# Minibinder design review: an NAD(P)-binding domain-containing protein

The target is an NAD(P)-binding domain-containing protein from the Terrabacteria group.

Target sequence: MKIIVFGATGGVGQYVVKQALEKGVEVTAFIRNLSKIELVHEQLYITQGDAFNKEEVTEAIAGHDVVVSCLGSSQGMKKSTELEEMTKNIVAGMQAHNVKRIIYTASAGINKEIPGISGNIVMKILKNALTDHRNAVDYIEAHGLNFTIVRPMGLTIDPLTGKYRESKTGLPEKSRTIPRADVAHFIVKALSQEQYENSSIGIAK

Starting binder: MTLQEFIEEDQSVLDEDFEDDEEKKVLRNVIEVFKQSGYENIDDAFQSPLVDGFSDEDRDFLEYAVGFFKGESGLN

Structure prediction before any mutation:
């Protein structure tokens, strides 16, 4: 199995690369800035490119089995279409090379599914980022791909536990957070498990 | 996005975008805890005397906001 990871130096993406390599997966890290990666491994390949560049994305996707997107926006809480734009390039590259499988790291809240008054507040505050993710996911869902959408609750820097809850509808109850390392653990598990195909999975500790 | 950026946007948004009085109250309560604890002391937010009077909603939002500040809520 050979995967390409977009956002490979980001919070979640760095753990996806590391954990996939530990499982014997061949990994291409698609990286804009080569100075951000220090990991050396015989099954790690590095492709320098810009996810806003359609041609570079298309070339990088060739010959891979799975696309993993852990991209973030540079715009924070501001209105942005960056995730949507980069995702359109990824989908175009996947179609050009007949790559069907994508795991996309979105966010809890893209379906307005965070419960309670505190959930309403968070979703209003994050509205712009959640909209950009929602639009990117809409594009993936509309293009006949074999997708898994990952909807993690609040990301933390806590160590990997391997223990978290999953929900196909809404979100797991109680905890509102999950370590980035555990989001990556779920993504790596989902690479080869049919139960996560064409689904949207909320995850929390 | 940082918790300080989040809090700064909340004050502007609170005045313009929130219509629900209970949501405004919850938001104000959590903002006041962060002002008291200081942004570099985020883990101390749960030790604020204000938390003793918190509703379940206040506590839920405080827990989420602390997690968000430490790690950025799912947007990376």
């Amino acid at each position: 199995m050979k995967i390409i990871v977009f956002g490979a130096t980001g919070g979640v993406g760095q753990y996806v690369v590391k954990q996939a390599l530990e499982k014997g997966v061949e990994v291409t890290a698609f990286i804009r800035n080569l100075s951000k990666i220090e990991l050396v491994h015989e099954q790690l390949y590095i492709t320098q490119g810009d996810a806003f560049n359609k041609e570079e994305v298309t070339e990088a996707i060739a010959g891979h089995d799975v696309v993993v997107s852990c991209l973030g926006s540079s715009q924070g809480m501001k209105k942005s279409t960056e995730l949507e734009e980069m995702t359109k390039n990824i989908v175009a590259g996947m179609q050009a090379h007949n790559v069907k499988r994508i795991i996309y790291t979105a966010s809890a809240g893209i379906n307005k599914e965070i419960p309670g008054i505190s959930g309403n507040i968070v979703m209003k505050i994050l509205k712009n980022a959640l909209t950009d993710h929602r639009n990117a996911v809409d594009y993936i869902e509309a293009h006949g791909l074999n997708f898994t959408i990952v909807r993690p609750m609040g990301l933390t820097i806590d160590p990997l536990t391997g223990k978290y809850r999953e929900s196909k509808t809404g979100l797991p109850e109680k905890s509102r957070t999950i370590p980035r390392a555990d989001v990556a653990h779920f993504i790596v598990k989902a690479l080869s498990q049919e139960q996560y195909e064409n689904s949207s999975i909320g995850i929390a500790k | 996005m940082t918790l300080q950026e989040f809090i700064e946007e909340d004050q502007s948004v609170l005045d313009e975008d929130f219509e629900d009085d209970e949501e405004k109250k919850v938001l104000r309560n959590v903002i006041e805890v962060f002002k008291q604890s200081g942004y570099e002391n985020i883990d101390d937010a749960f030790q604020s005397p204000l938390v003793d009077g918190f509703s379940d909603e206040d506590r839920d939002f405080l827990e989420y906001a602390v997690g968000f500040f430490k790690g950025e809520s799912g947007l990376n």

All structures and binding effects here are computed rather than measured, and may be mistaken.

## The binder's tail and helices 1 and 5

The first candidate, p.Leu75Glu, leaves predicted affinity about the same, so the starting design remains the incumbent. The replacement trades a hydrophobic side chain for an acid in the binder's C-terminal loop. Neither version can be placed reliably on the target, which leaves no contacts to interpret.

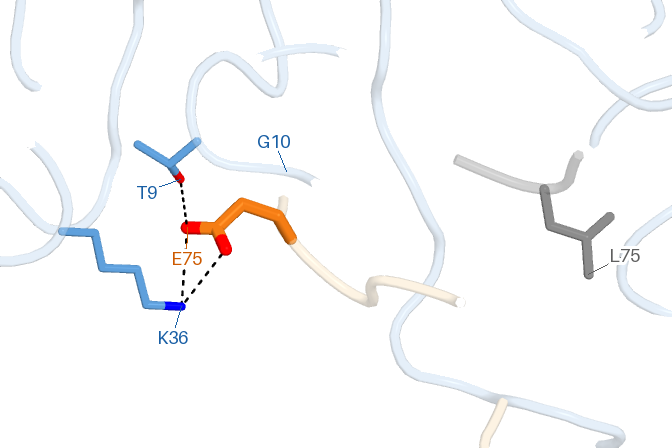
Binder p.Leu75Glu with target Thr9, Gly10 and Lys36, the old binder overlaid on the new pose (old side chain gray, new orange, target residues blue). Throughout, dashed lines are the polar contacts of just the one model drawn; the discussion ignores those that don't recur across predictions.

With p.Glu9His/p.Phe61Leu, predicted affinity is higher, and the pair is carried forward. A defined pose emerges. Binder His9, in helix 1, rests against target Met77 and hydrogen-bonds to the backbone of target Ile125. Binder Leu61, in helix 5, meets target Ile121 and Val122. Leucine may fit this aliphatic surface more easily than a rigid ring, but neither replacement can be credited alone.

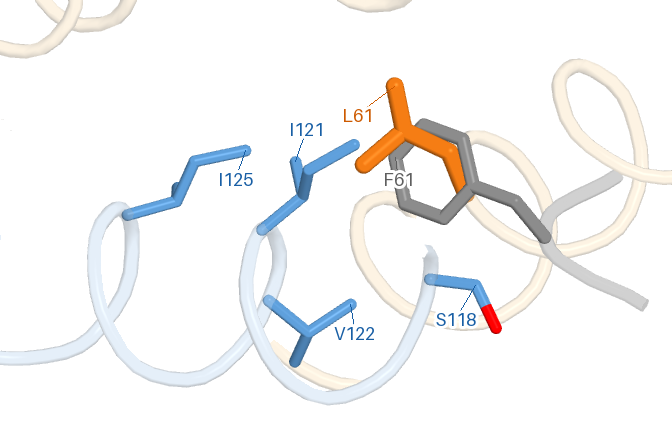
Binder p.Phe61Leu with target Ser118, Ile121, Val122 and Ile125.

## The loop beside target Lys124

Next, p.Phe18Leu outperforms the incumbent in silico and takes its place. In the loop after binder helix 1, phenylalanine reaches target Ile121 and Lys124, whereas leucine reaches only Lys124. That lysine loses a backbone hydrogen bond with binder Asp17 and a salt bridge with binder Glu23, and binder Val13 parts from target Ile125. These losses do not explain the improvement.

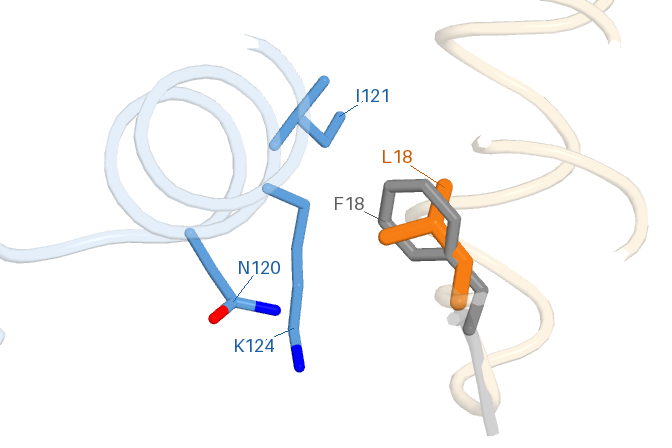
Binder p.Phe18Leu with target Asn120, Ile121 and Lys124.

## Helix 5 and the target strands

The modelled interaction gets much stronger with p.Glu57Asp/p.Gly67Ile, and both helix 5 replacements are kept. Binder Glu57 only grazes target Ile117 and Ser118, while the shorter Asp57 settles against Ile117. Binder Gly67 skims target Leu155, while Ile67 lies against target Gly154 and Thr177, plausibly filling space that glycine leaves empty.

The pose also shifts. Binder Asp60 contacts and hydrogen-bonds to target Ser118, binder Val13 regains target Ile125, and binder Phe69 leaves target Met77. The gain could come from either replacement or from this wider reseating.

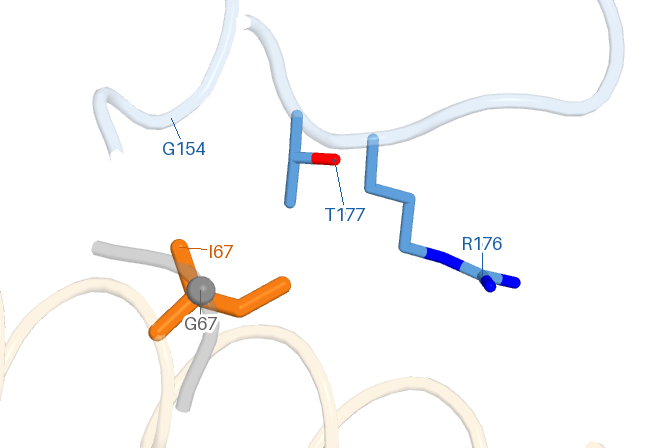
Binder p.Gly67Ile with target Gly154, Arg176 and Thr177, the old binder overlaid on the new pose.

## Helices 2 and 5 and the chain ends

Predicted affinity is far lower for p.Glu23Lys/p.Asn76Met, so the incumbent stands. Binder Glu23, in helix 2, hydrogen-bonds to target Asn120 and lies against target Ile121, while the binder's terminal Asn76 has no consistent partner. The candidate has no dependable pose. A positive charge near target Lys124 could be unfavorable, though the methionine may also contribute.

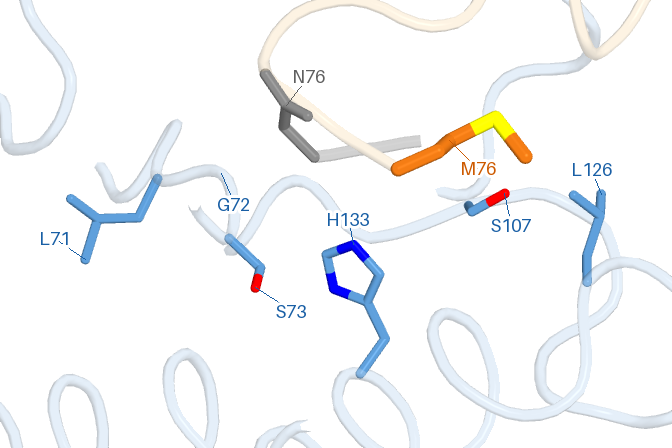
Binder p.Asn76Met with target Leu71, Gly72, Ser73, Ser107, Leu126 and His133.

The candidate p.Leu27His/p.Glu63Tyr underperforms in silico by a wide margin and is set aside. In binder helix 2, His27 still meets target Ile121, but brings a polar ring to a hydrophobic partner. In helix 5, Tyr63 leans on target Arg176 and Thr177 and gives up the glutamate's salt bridge to Arg176.

Binder Asp60 and Tyr64 also lose target Ser118. New contacts, including a salt bridge from binder Glu23 to target Lys124, apparently fail to compensate.

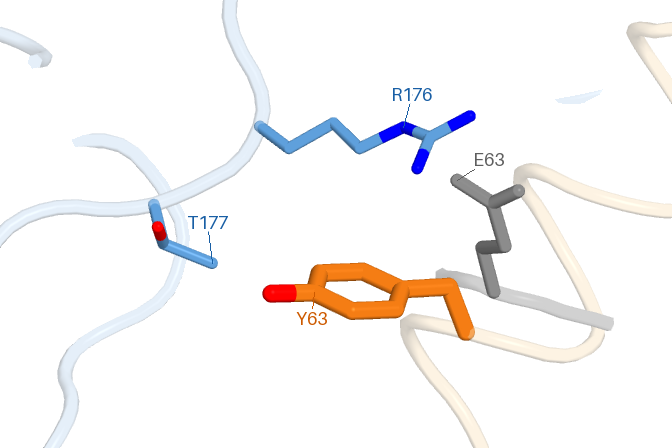
Binder p.Glu63Tyr with target Arg176 and Thr177.

Changing both ends with p.Met1Ile/p.Asn76Met makes the modelled interaction much weaker, and neither replacement is kept. Binder Met1 contacts target Met77, but Ile1 finds no steady partner, and Met76 only brushes target Leu71. Binder Phe6 also loses target Met77, and binder Asp60 loses target Ser118. Despite gains elsewhere, loosening these sites may account for the drop, and either replacement could be responsible.

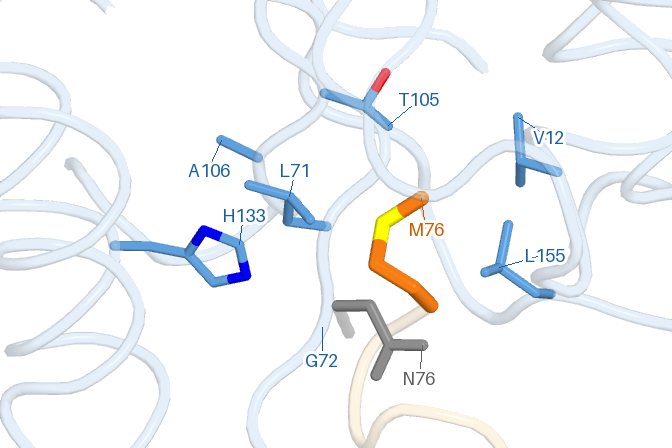
Binder p.Asn76Met with target Val12, Leu71, Gly72, Thr105, Ala106, His133 and Leu155.

For p.Glu23Thr/p.Ile67Tyr, predicted affinity is much lower, leaving the incumbent in place. Binder Thr23 touches target Ile117 and Ile121 but lacks the longer glutamate's hydrogen bond to target Asn120. Binder Tyr67 keeps target Thr177 and exchanges Gly154 for Thr156. The missing hydrogen bond and a ring too bulky to sit over Gly154 are both plausible causes.

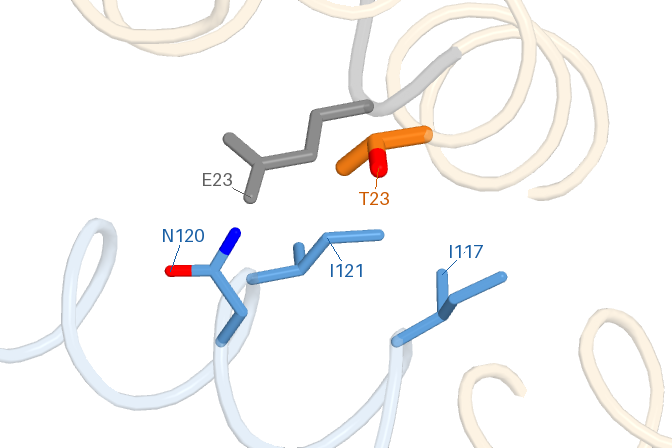
Binder p.Glu23Thr with target Ile117, Asn120 and Ile121.

## Helix 1 along target Met77 and Lys127

The pair p.Phe6Tyr/p.Asp17Gln roughly ties the incumbent in silico and is not adopted. Either ring at binder position 6 contacts target Met77. Binder Gln17 retains the backbone hydrogen bond with target Lys124 but, being neutral, loses the salt bridge to target Lys127. Binder Asp10 gains target Ile125 as binder Met1 releases Met77. The salt bridge seems dispensable, unless other changes offset its loss.

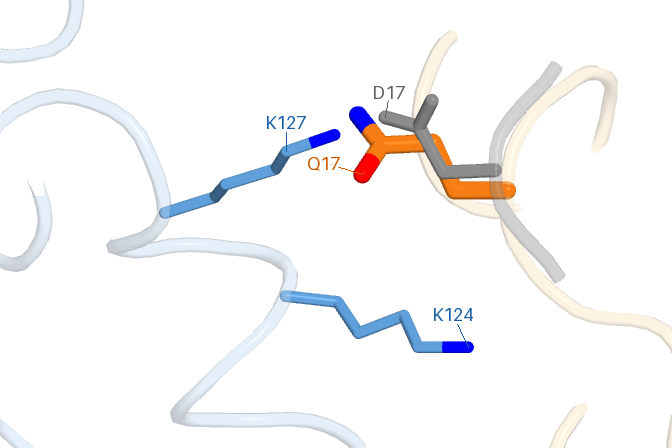
Binder p.Asp17Gln with target Lys124 and Lys127.

## The tail and the end of helix 5

With p.Asn76Ile, the modelled interaction is essentially unchanged, so Asn76 stays. Where asparagine has no stable contact, isoleucine makes a glancing one with target Leu155, probably burying too little surface to matter.

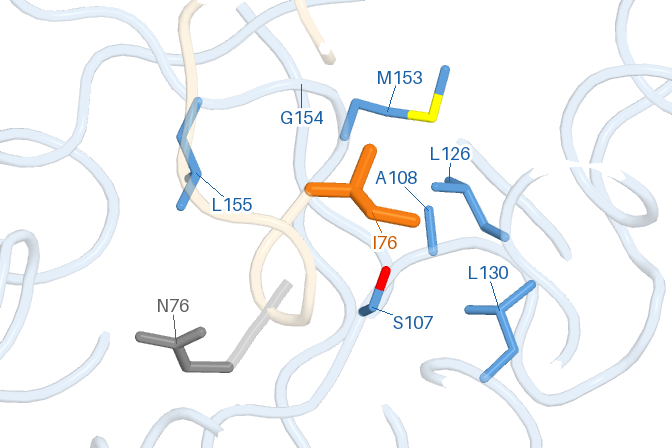
Binder p.Asn76Ile with target Ser107, Ala108, Leu126, Leu130 and Met153 to Leu155, the old binder overlaid on the new pose.

Predicted affinity is higher with p.Phe68Ile/p.Gly71Val, which becomes the incumbent. Binder Ile68 keeps the phenylalanine's hydrophobic partners, target Val122 and Leu126. Binder Val71 lightly touches target Leu155 as well as Arg180, which glycine already skims. Binder Ile67 gains target Arg176 and binder Asn76 gains target Thr156, while binder Glu63 loses its salt bridge to Arg176. This end of the helix may sit more snugly, though the two replacements' shares are unknown.

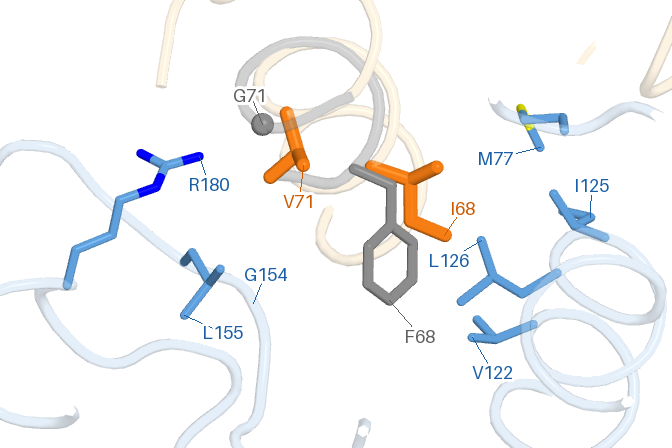
Binder p.Phe68Ile/p.Gly71Val with target Met77, Val122, Ile125, Leu126, Gly154, Leu155 and Arg180.

## Around target Ile121 and Ile125

The modelled interaction gets far weaker with p.Leu18His/p.Leu27Arg, and the incumbent holds. Binder Leu18 and Leu27 lie against target Lys124 and Ile121 respectively, but their replacement leaves no reliable pose. Burying arginine's charge against isoleucine would be costly, and histidine may suit the lysine's hydrocarbon stem less well than leucine does.

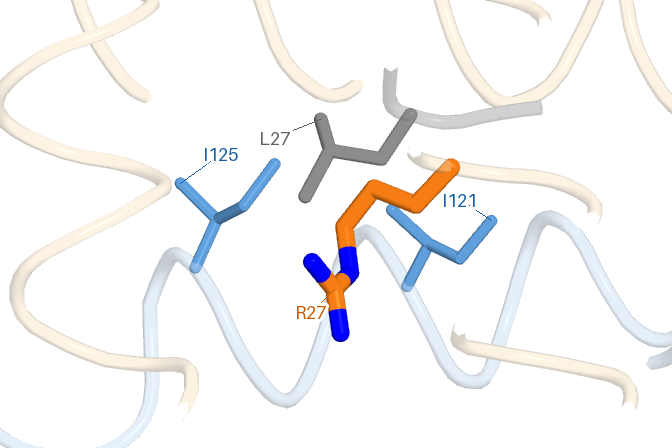
Binder p.Leu27Arg with target Ile121 and Ile125.

In silico, p.His9Trp/p.Leu18Tyr underperforms heavily and is dropped. Binder Trp9 touches target Ile125 but loses histidine's hydrogen bond to that residue's backbone, along with target Met77. Binder Tyr18 reaches target Ile121 as well as Lys124, much like the less favored Phe18. The binder also loses contacts from Phe6 to target Met77 and from Val13 to target Lys124, plus Asp60's hydrogen bond to target Ser118. The larger rings may disturb the fit of their neighbors.

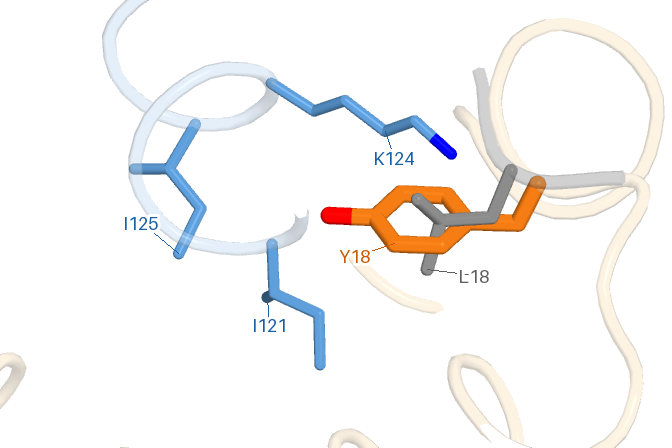
Binder p.Leu18Tyr with target Ile121, Lys124 and Ile125.

Predicted affinity holds about level with p.Asp10Asn, which is not carried forward. In binder helix 1, Asp10 just reaches target Ile125, and neutral Asn10 contacts it more fully. The amide is still polar, so it may gain little from a hydrophobic partner.

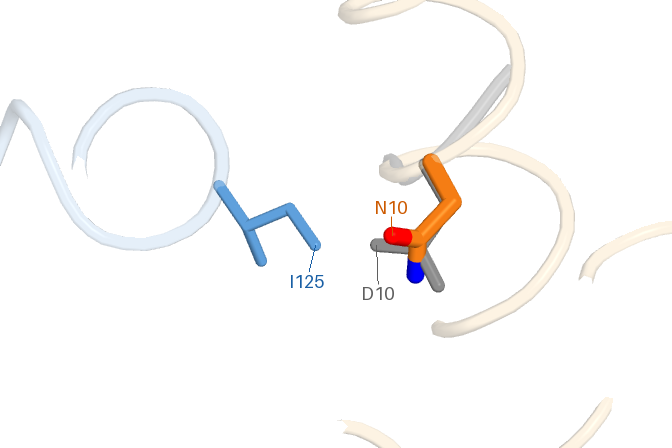
Binder p.Asp10Asn with target Ile125.

The candidate p.Glu23Asp/p.Leu27Phe has far lower predicted affinity and does not displace the incumbent. Binder Glu23 and Leu27 both contact target Ile121, with Glu23 also bonding to target Asn120, but the altered binder cannot be placed with confidence. Aspartate may be too short for that bond, or phenylalanine may crowd Ile121. Preserving charge and hydrophobicity appears insufficient here.

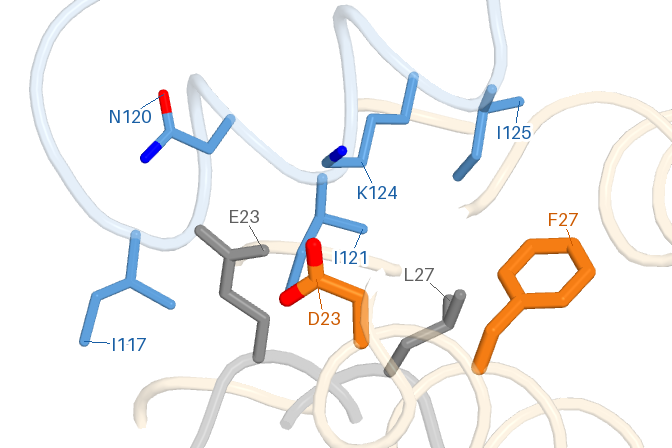
Binder p.Glu23Asp/p.Leu27Phe with target Ile117, Asn120, Ile121, Lys124 and Ile125.

## The whole interface

The best design carries p.Glu9His/p.Phe18Leu/p.Glu57Asp/p.Phe61Leu/p.Gly67Ile/p.Phe68Ile/p.Gly71Val. It far outperforms the start in silico, and its interface is predicted with confidence.

Best binder: MTLQEFIEHDQSVLDEDLEDDEEKKVLRNVIEVFKQSGYENIDDAFQSPLVDGFSDDDRDLLEYAVIIFKVESGLN

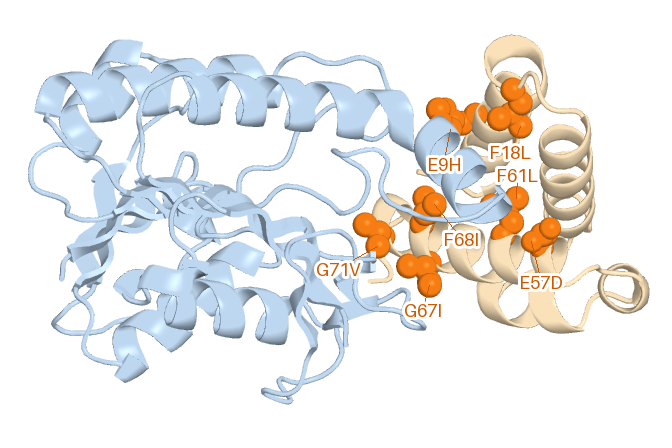
The final complex, with the target pale blue, the binder pale orange and side chains that differ from the start as orange spheres.

The predictions favor aliphatic side chains over the target's hydrophobic helical surface: binder Val26, Leu27 and Leu61 at target Ile121, binder Val13 at target Ile125, and binder Ile68 at target Val122 and Leu126. Binder Ile67 extends this coverage to target Gly154, Arg176 and Thr177, with Val71 at the margin. Only the preference for leucine over phenylalanine at binder position 18 is isolated, as the other gains come in pairs.

The favored design also keeps polar groups of suitable reach. Binder His9, Glu23 and Asp60 hydrogen-bond to the target's Ile125 backbone, Asn120 and Ser118 respectively. Binder Met1, Phe6 and His9 gather around target Met77, and the short Asp57 sits beside target Ile117.

The predictions disfavor candidates that alter binder Glu23 or Leu27, put large rings at positions 9, 18, 63 or 67, or end in methionine, although most of this evidence also comes from paired replacements. Extra contacts at binder positions 10 and 76 bring no clear gain on their own, and salt bridges can disappear as predicted affinity rises, so the models appear to favor close fit over added bulk or charge pairing.